The target was the KEOPS complex Pcc1-like subunit from Euryarchaeota.

Target sequence: MIYGEFEIELGEHADIVYNSLLPELRNTPSQRSDISLALEGGTIKLKVEADDIVSLRAALNTWLRLVKIAYDMVVIK

Starting nanobody sequence: QVQLVESGGGLVQVGGSLRLSCVVSGSVSDLGLIGWYRQAPGKRREMVADIDSDGDTNYAGSVKGRFTISRDNAKKTSYLQMNNVKPEDTGVYYCRLYSYGTYWGQGTQVTVSS

Folding the sequences together gives this model.
């Protein structure tokens, strides 16, 4: 079991981004990884548990892209 | 602060029924996505069912049509109704909550016997 954790400081935008990511927990299937998502004080915490490094990288790439998309939609508008 | 407590596990015969409960306590103003997971000995924990704040449900293919997830937001409780249970349903069942954090219960053992 391999772990990765990212903390993303989004300040005032964190709450909106967090809530935009919640539905993706159901729409982003993975049999080789598990996703934990939390919001604390303007910071989103993303923890990935994966079977191997390939699965870890795939999950991180997916979820960081989703965070960027959500953030861009909040900031651009 | 936030605690999830599963109950209702035990021994059940093949083809039988069992209902699990997950009670959420602590400083939770808003329940988000609630899920049920299970882990058999020597296997990875797997999703069984989940239910979002709107009541929309999702099921693993192995339990679809046999299990039903529900929630009672007033009681901060989720239920997993297990019908027509099979030996492969044996395992520890965990409740999981996403509500500005990710929280797990301690689990409740379900054992399906012939």
């Amino acid at each position: 079991m391999i772990y990765g954790e990212f903390e993303i400081e989004l300040g005032e935008h964190a709450d909106i981004v967090y809530n935009s990511l919640l539905p993706e927990l159901r729409n982003t299937p993975s049999q080789r990884s598990d996703i934990s998502l939390a919001l604390e004080g303007g910071t989103i915490k993303l923890k990935v548990e994966a079977d191997d490094i390939v699965s870890l990288r795939a999950a991180l790439n997916t979820w960081l892209r989703l965070v960027k998309i959500a953030y861009d939609m909040v900031v651009i508008k | 602060q936030v605690q999830l407590v599963e109950s209702g596990g035990g021994l059940v015969q093949v083809g039988g029924s069992l209902r699990l409960s997950c009670v959420v306590s602590g400083s939770v103003s808003d329940l988000g996505l609630i899920g049920w997971y299970r882990q058999a000995p020597g296997k990875r924990r797997e999703m069984v069912a989940d239910i979002d704040s709107d009541g929309d449900t999702n099921y693993a293919g192995s339990v679809k049509g046999r299990f039903t997830i529900s929630r009672d937001n007033a009681k901060k409780t989720s239920y997993l109704q297990m019908n027509n249970v099979k030996p492969e349903d044996t395992g520890v069942y965990y409740c999981r909550l996403y509500s500005y954090g990710t929280y797990w219960g301690q689990g409740t053992q379900v054992t399906v016997s012939s």

All structures and binding outcomes came from computational prediction, and none was measured.

With T102D in CDR3, the complex was predicted to form more readily than with the starting nanobody. T102 had rested against target strand residue S36 and hydrogen-bonded to the backbone of neighboring L37. D102 instead hydrogen-bonded to S36, suggesting that a carboxylate suited this serine. The variant became the incumbent.

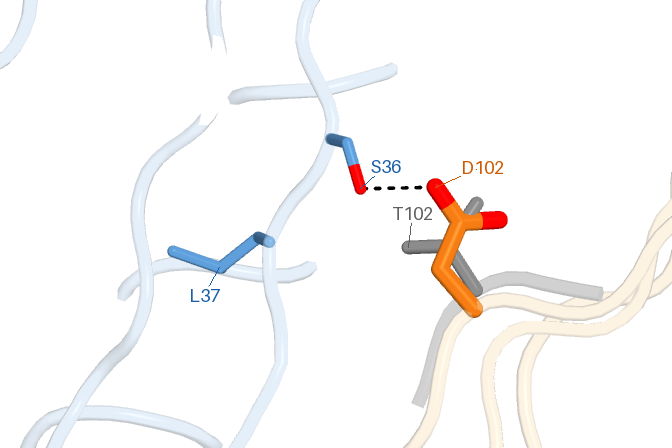
T102D near target S36 and L37, with the old side chain gray, the new one orange and target residues blue. Each close-up shows one of several predicted models, with close polar atoms joined by dashes; the text counts only contacts that most of the models share.

With D52E+R96D+Y98L in place, predicted binding was far weaker than for the incumbent, and no reliable complex emerged. In CDR2, D52 had formed a salt bridge with target R26. In CDR3, R96 had paired with target D34, while Y98 had covered the target's helical L22 and L25. Placing an acid beside D34 was plausibly unfavorable, although the mutations could not be separated.

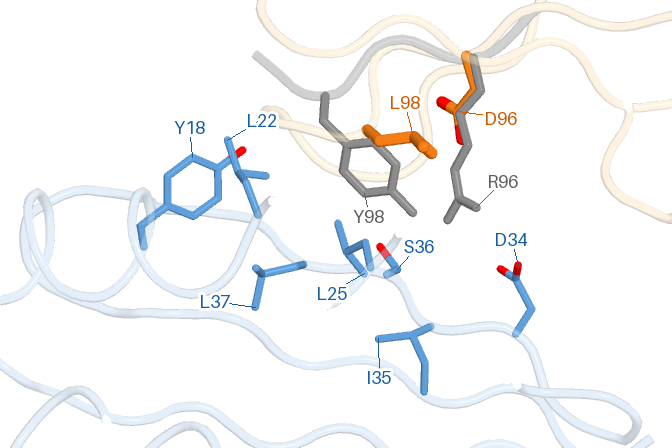
Y98L and R96D overlaid on the incumbent's pose, near target L22, L25 and D34.

Y100F in CDR3 probably left the binder holding the target much less tightly. Y100 had lain against target Y18 and L39, bonded to both through its backbone, and hydrogen-bonded to target D15. Only a hydroxyl was removed, and these contacts did not readily explain why the whole pose became uncertain.

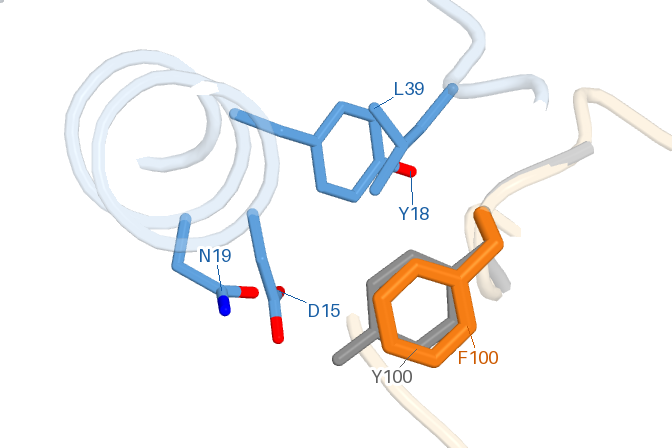
Y100F near target D15, Y18, N19 and L39.

After N58D+Y100F, the complex was expected to form far less readily. N58, in CDR2, had only grazed target R26. Since Y100F alone had given the same result, the variant revealed little about position 58.

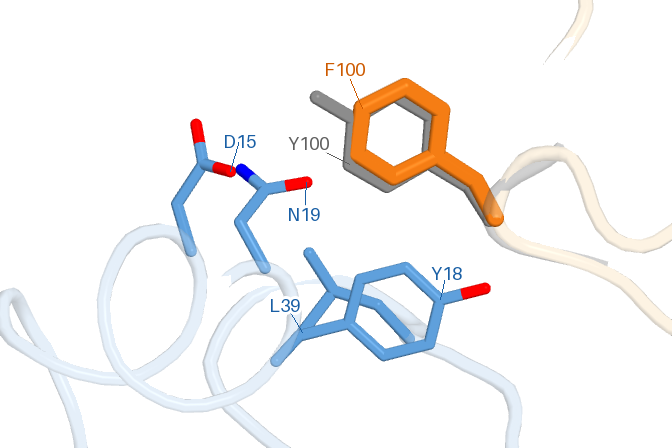
Y100F beside target D15, Y18 and L39.

With D50I+R96M+Y98L, modelled binding was much weaker, and the binder could not be placed reliably. The mutations removed the charges that paired CDR2 residue D50 with target R26 and binder R96 with target D34, along with the ring at position 98. Any of these losses could have contributed.

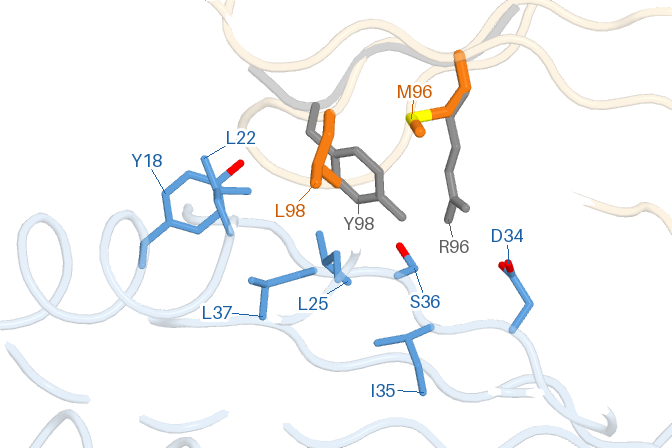
Y98L and R96M overlaid on the incumbent's pose, near target L22, L25 and D34.

R96I alone was predicted to loosen binding greatly, leaving no dependable pose. Besides its salt bridge to target D34, R96 had hydrogen-bonded to the backbone of target I35. An isoleucine side chain can do neither, which suggested that this strand called for a long, positively charged hydrogen-bond donor.

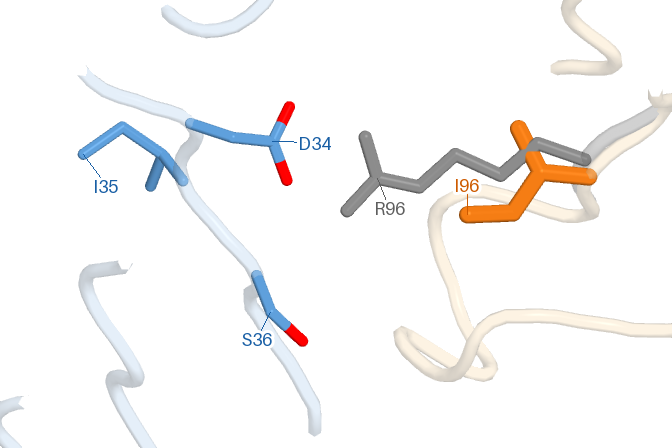
R96I overlaid on the incumbent's pose, near target D34, I35 and S36.

When the binder carried Y100F+D102E, the complex was computed to form much less readily. Glutamate lengthened the acid that had bonded to target S36, but its effect could not be distinguished from that of Y100F.

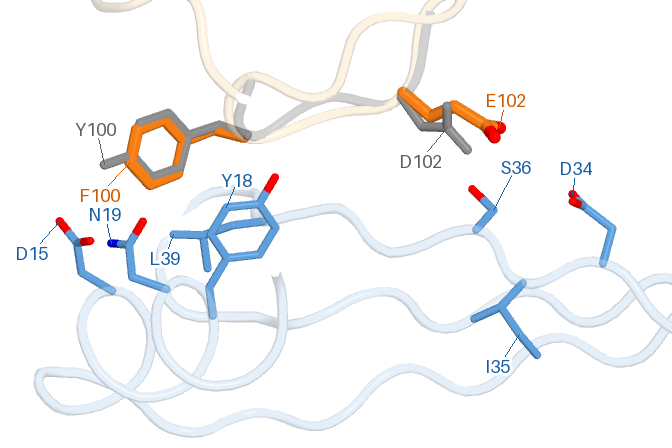
Y100F and D102E overlaid on the incumbent's pose, near target Y18, S36 and L39.

With L33E+Y98L+D102A in place, predicted binding fell far below the incumbent's, with no credible complex. L33, in CDR1, had lain against target R26. The variant put a charge there, shrank the side chain covering target L22 and L25, and removed the carboxylate bonded to target S36. No single cause could be assigned.

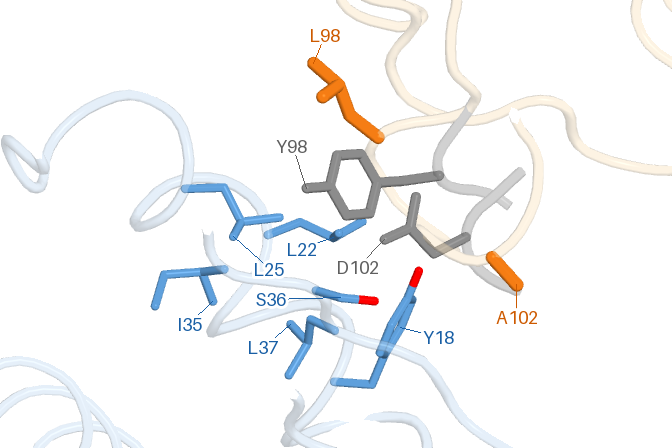
Y98L and D102A overlaid on the incumbent's pose, near target L22, L25 and S36.

N58H+R96D probably left the binder far less tightly bound, and its position was unresolved. N58 had been peripheral, so reversing the charge facing target D34 was the likelier cause, consistent with R96I.

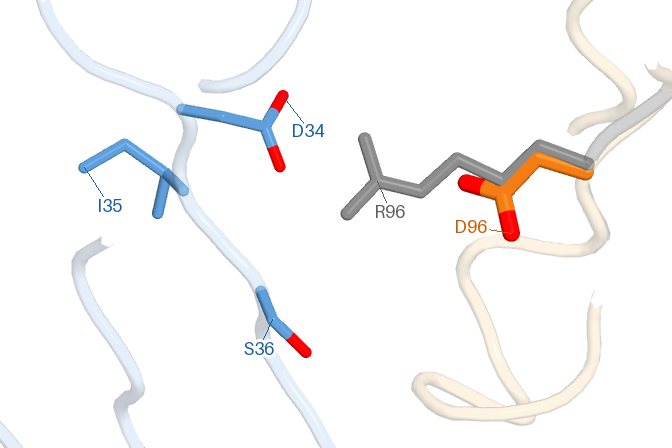
R96D overlaid on the incumbent's pose, near target D34, I35 and S36.

With D56I+R96P+S99N, the complex was predicted to form far less readily and had no settled geometry. D56, in CDR2, had formed a salt bridge with target R26, whereas S99, in CDR3, had merely brushed target Y18. Losing R96 may have been sufficient, and proline could also have distorted the backbone.

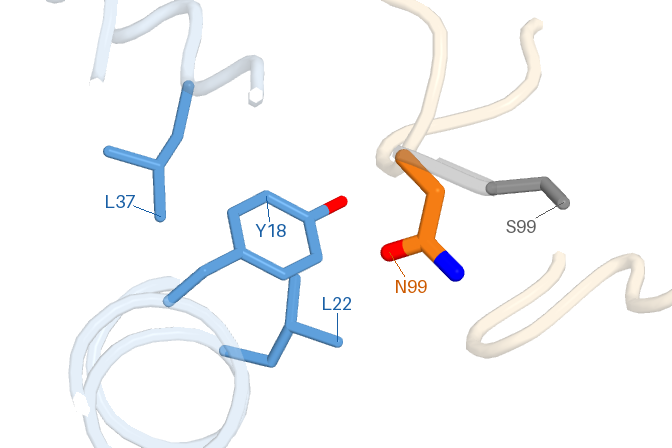
S99N overlaid on the incumbent's pose, near target Y18, L22 and L37.

With Y98F+Y100F in place, predicted binding was about the same as for the incumbent, which was retained. F98 still covered target L22 and L25 but lost the hydrogen bond to the target I35 backbone. F100 lost the bond to target D15 while keeping its ring and backbone contacts with target Y18 and L39. Neither hydroxyl was therefore indispensable in the model, and the contacts did not explain why Y100F was tolerated only alongside Y98F.

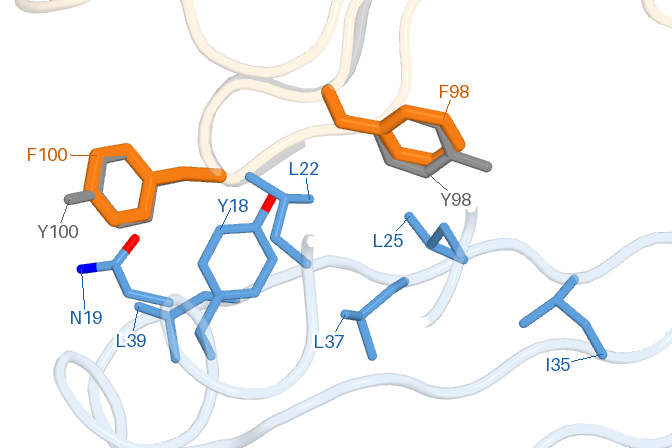
Y98F and Y100F near target Y18, L22, L25 and L39.

T57S+Y98F probably left the binder holding the target more tightly, and this variant became the incumbent. Position 57, in CDR2, stayed at the fringe of target R26. F98 again gave up the bond to target I35 and kept contact with target L22 and L25, while binder Y100 gained a hydrogen bond to target N19. A nonpolar ring plausibly suited the leucines, but neither mutation was tested alone.

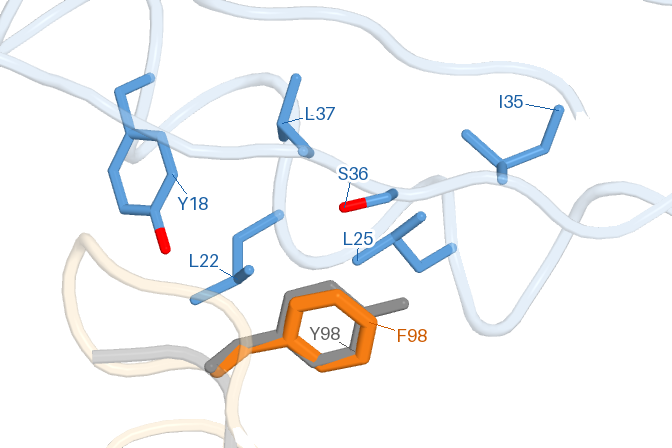
Y98F near target L22, L25 and I35.

After D50Y+D52A+S57A, the complex was expected to form much less readily, and no trustworthy pose was found. D50 and D52 had both formed salt bridges with target R26, while S57 had scarcely reached it. Removing both acids, or crowding the arginine with tyrosine, could have been responsible.

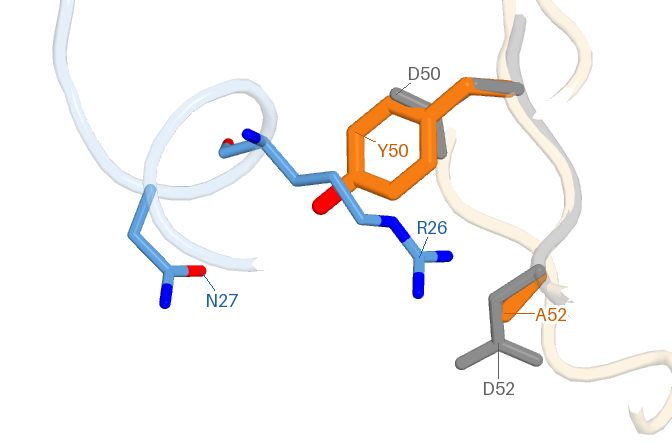
D50Y and D52A overlaid on the incumbent's pose, near target R26 and N27.

With L33N+D52R+D56A, computed binding was far weaker and the pose uncertain. L33 had contacted target L22, L25 and R26, and both aspartates had paired with that arginine. The variant made a hydrophobic contact polar and put a positive charge where target R26 would presumably repel it.

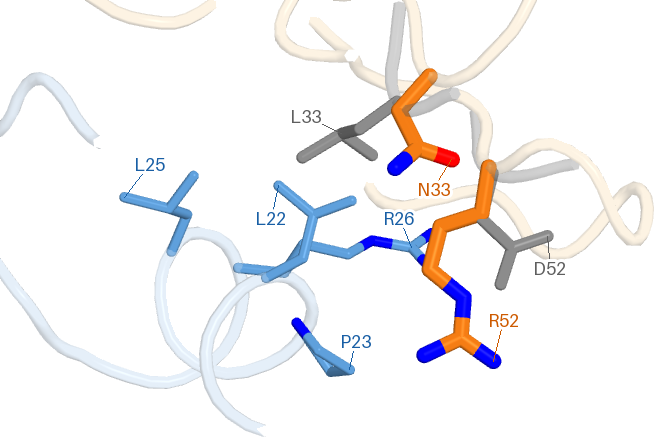
D52R and L33N overlaid on the incumbent's pose, near target L22, L25 and R26.

G32L+D50L+N58D was predicted to tighten binding, and the variant replaced the incumbent. In CDR1, G32 had made no consistent contact, whereas L32 reached target L22. L50 stayed against target R26 without the former salt bridge, and D58 formed a new one. Elsewhere, framework R44 gained a hydrogen bond to the target Q31 backbone, D56 lost its salt bridge to target R26, and Y100 lost its bond to target D15. Wider hydrophobic coverage and a relocated acid may both have helped.

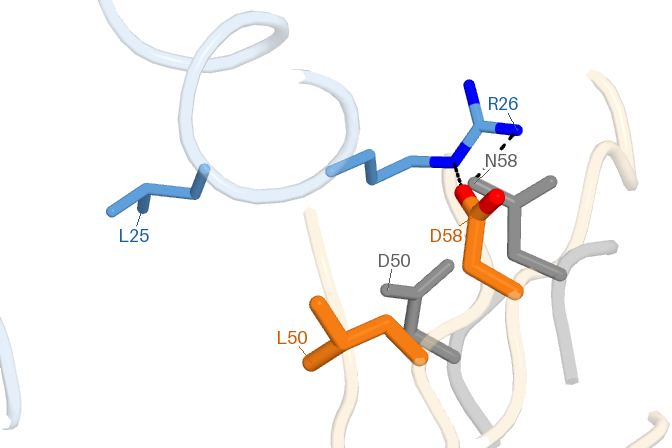
D50L and N58D near target L25 and R26.

With L33P+D52S+Y100W, the complex was predicted to form far less readily, and no convincing pose remained. The mutations removed the leucine against the target helix and an acid paired with target R26, and enlarged the ring beside target Y18 and L39. Their individual effects were unresolved.

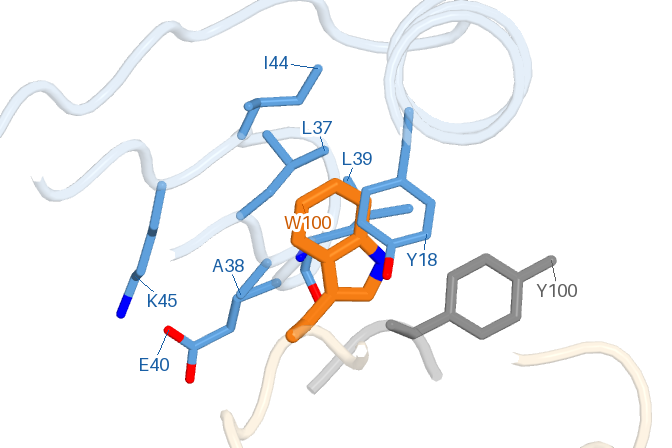
Y100W overlaid on the incumbent's pose, near target Y18 and L39.

The best design carried G32L+D50L+T57S+N58D+Y98F+T102D. It had a confidently modelled interface and was predicted to bind far better than the starting nanobody.

Final sequence: QVQLVESGGGLVQVGGSLRLSCVVSGSVSDLLLIGWYRQAPGKRREMVALIDSDGDSDYAGSVKGRFTISRDNAKKTSYLQMNNVKPEDTGVYYCRLFSYGDYWGQGTQVTVSS

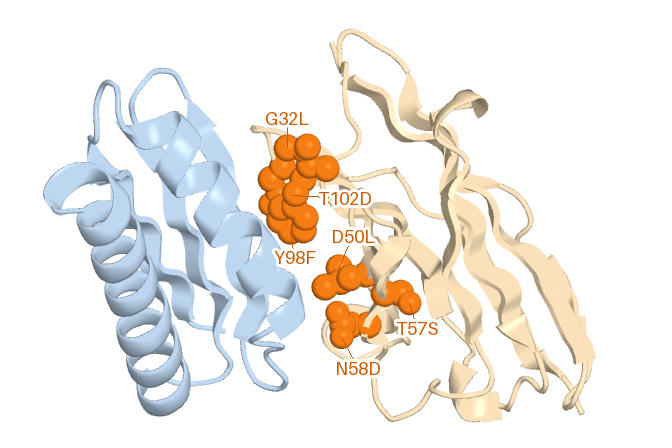
The final complex, with the target pale blue, the binder pale orange and side chains that differ from the start as orange spheres.

Overall, the predictions favored a binder that covered the target's helix with hydrophobic side chains and met its strand with polar ones. Binder L32, L33 and F98 covered the patch formed by target L22 and L25, and Y100 lay against target Y18 and L39, hydrogen-bonding to both and to target N19. Target R26 was best served by acids at 52 and 58, with leucine accepted at 50. Along the strand, the predictions favored arginine at 96 for target D34 and I35, and aspartate at 102 for target S36. Framework R44 added a salt bridge to target D51.

The clearest change to avoid was replacing R96. Y100F was also disfavored unless Y98F accompanied it. Every variant that replaced L33 or D52, or put leucine at 98, was predicted to bind far worse, although those mutations were only tested in combination.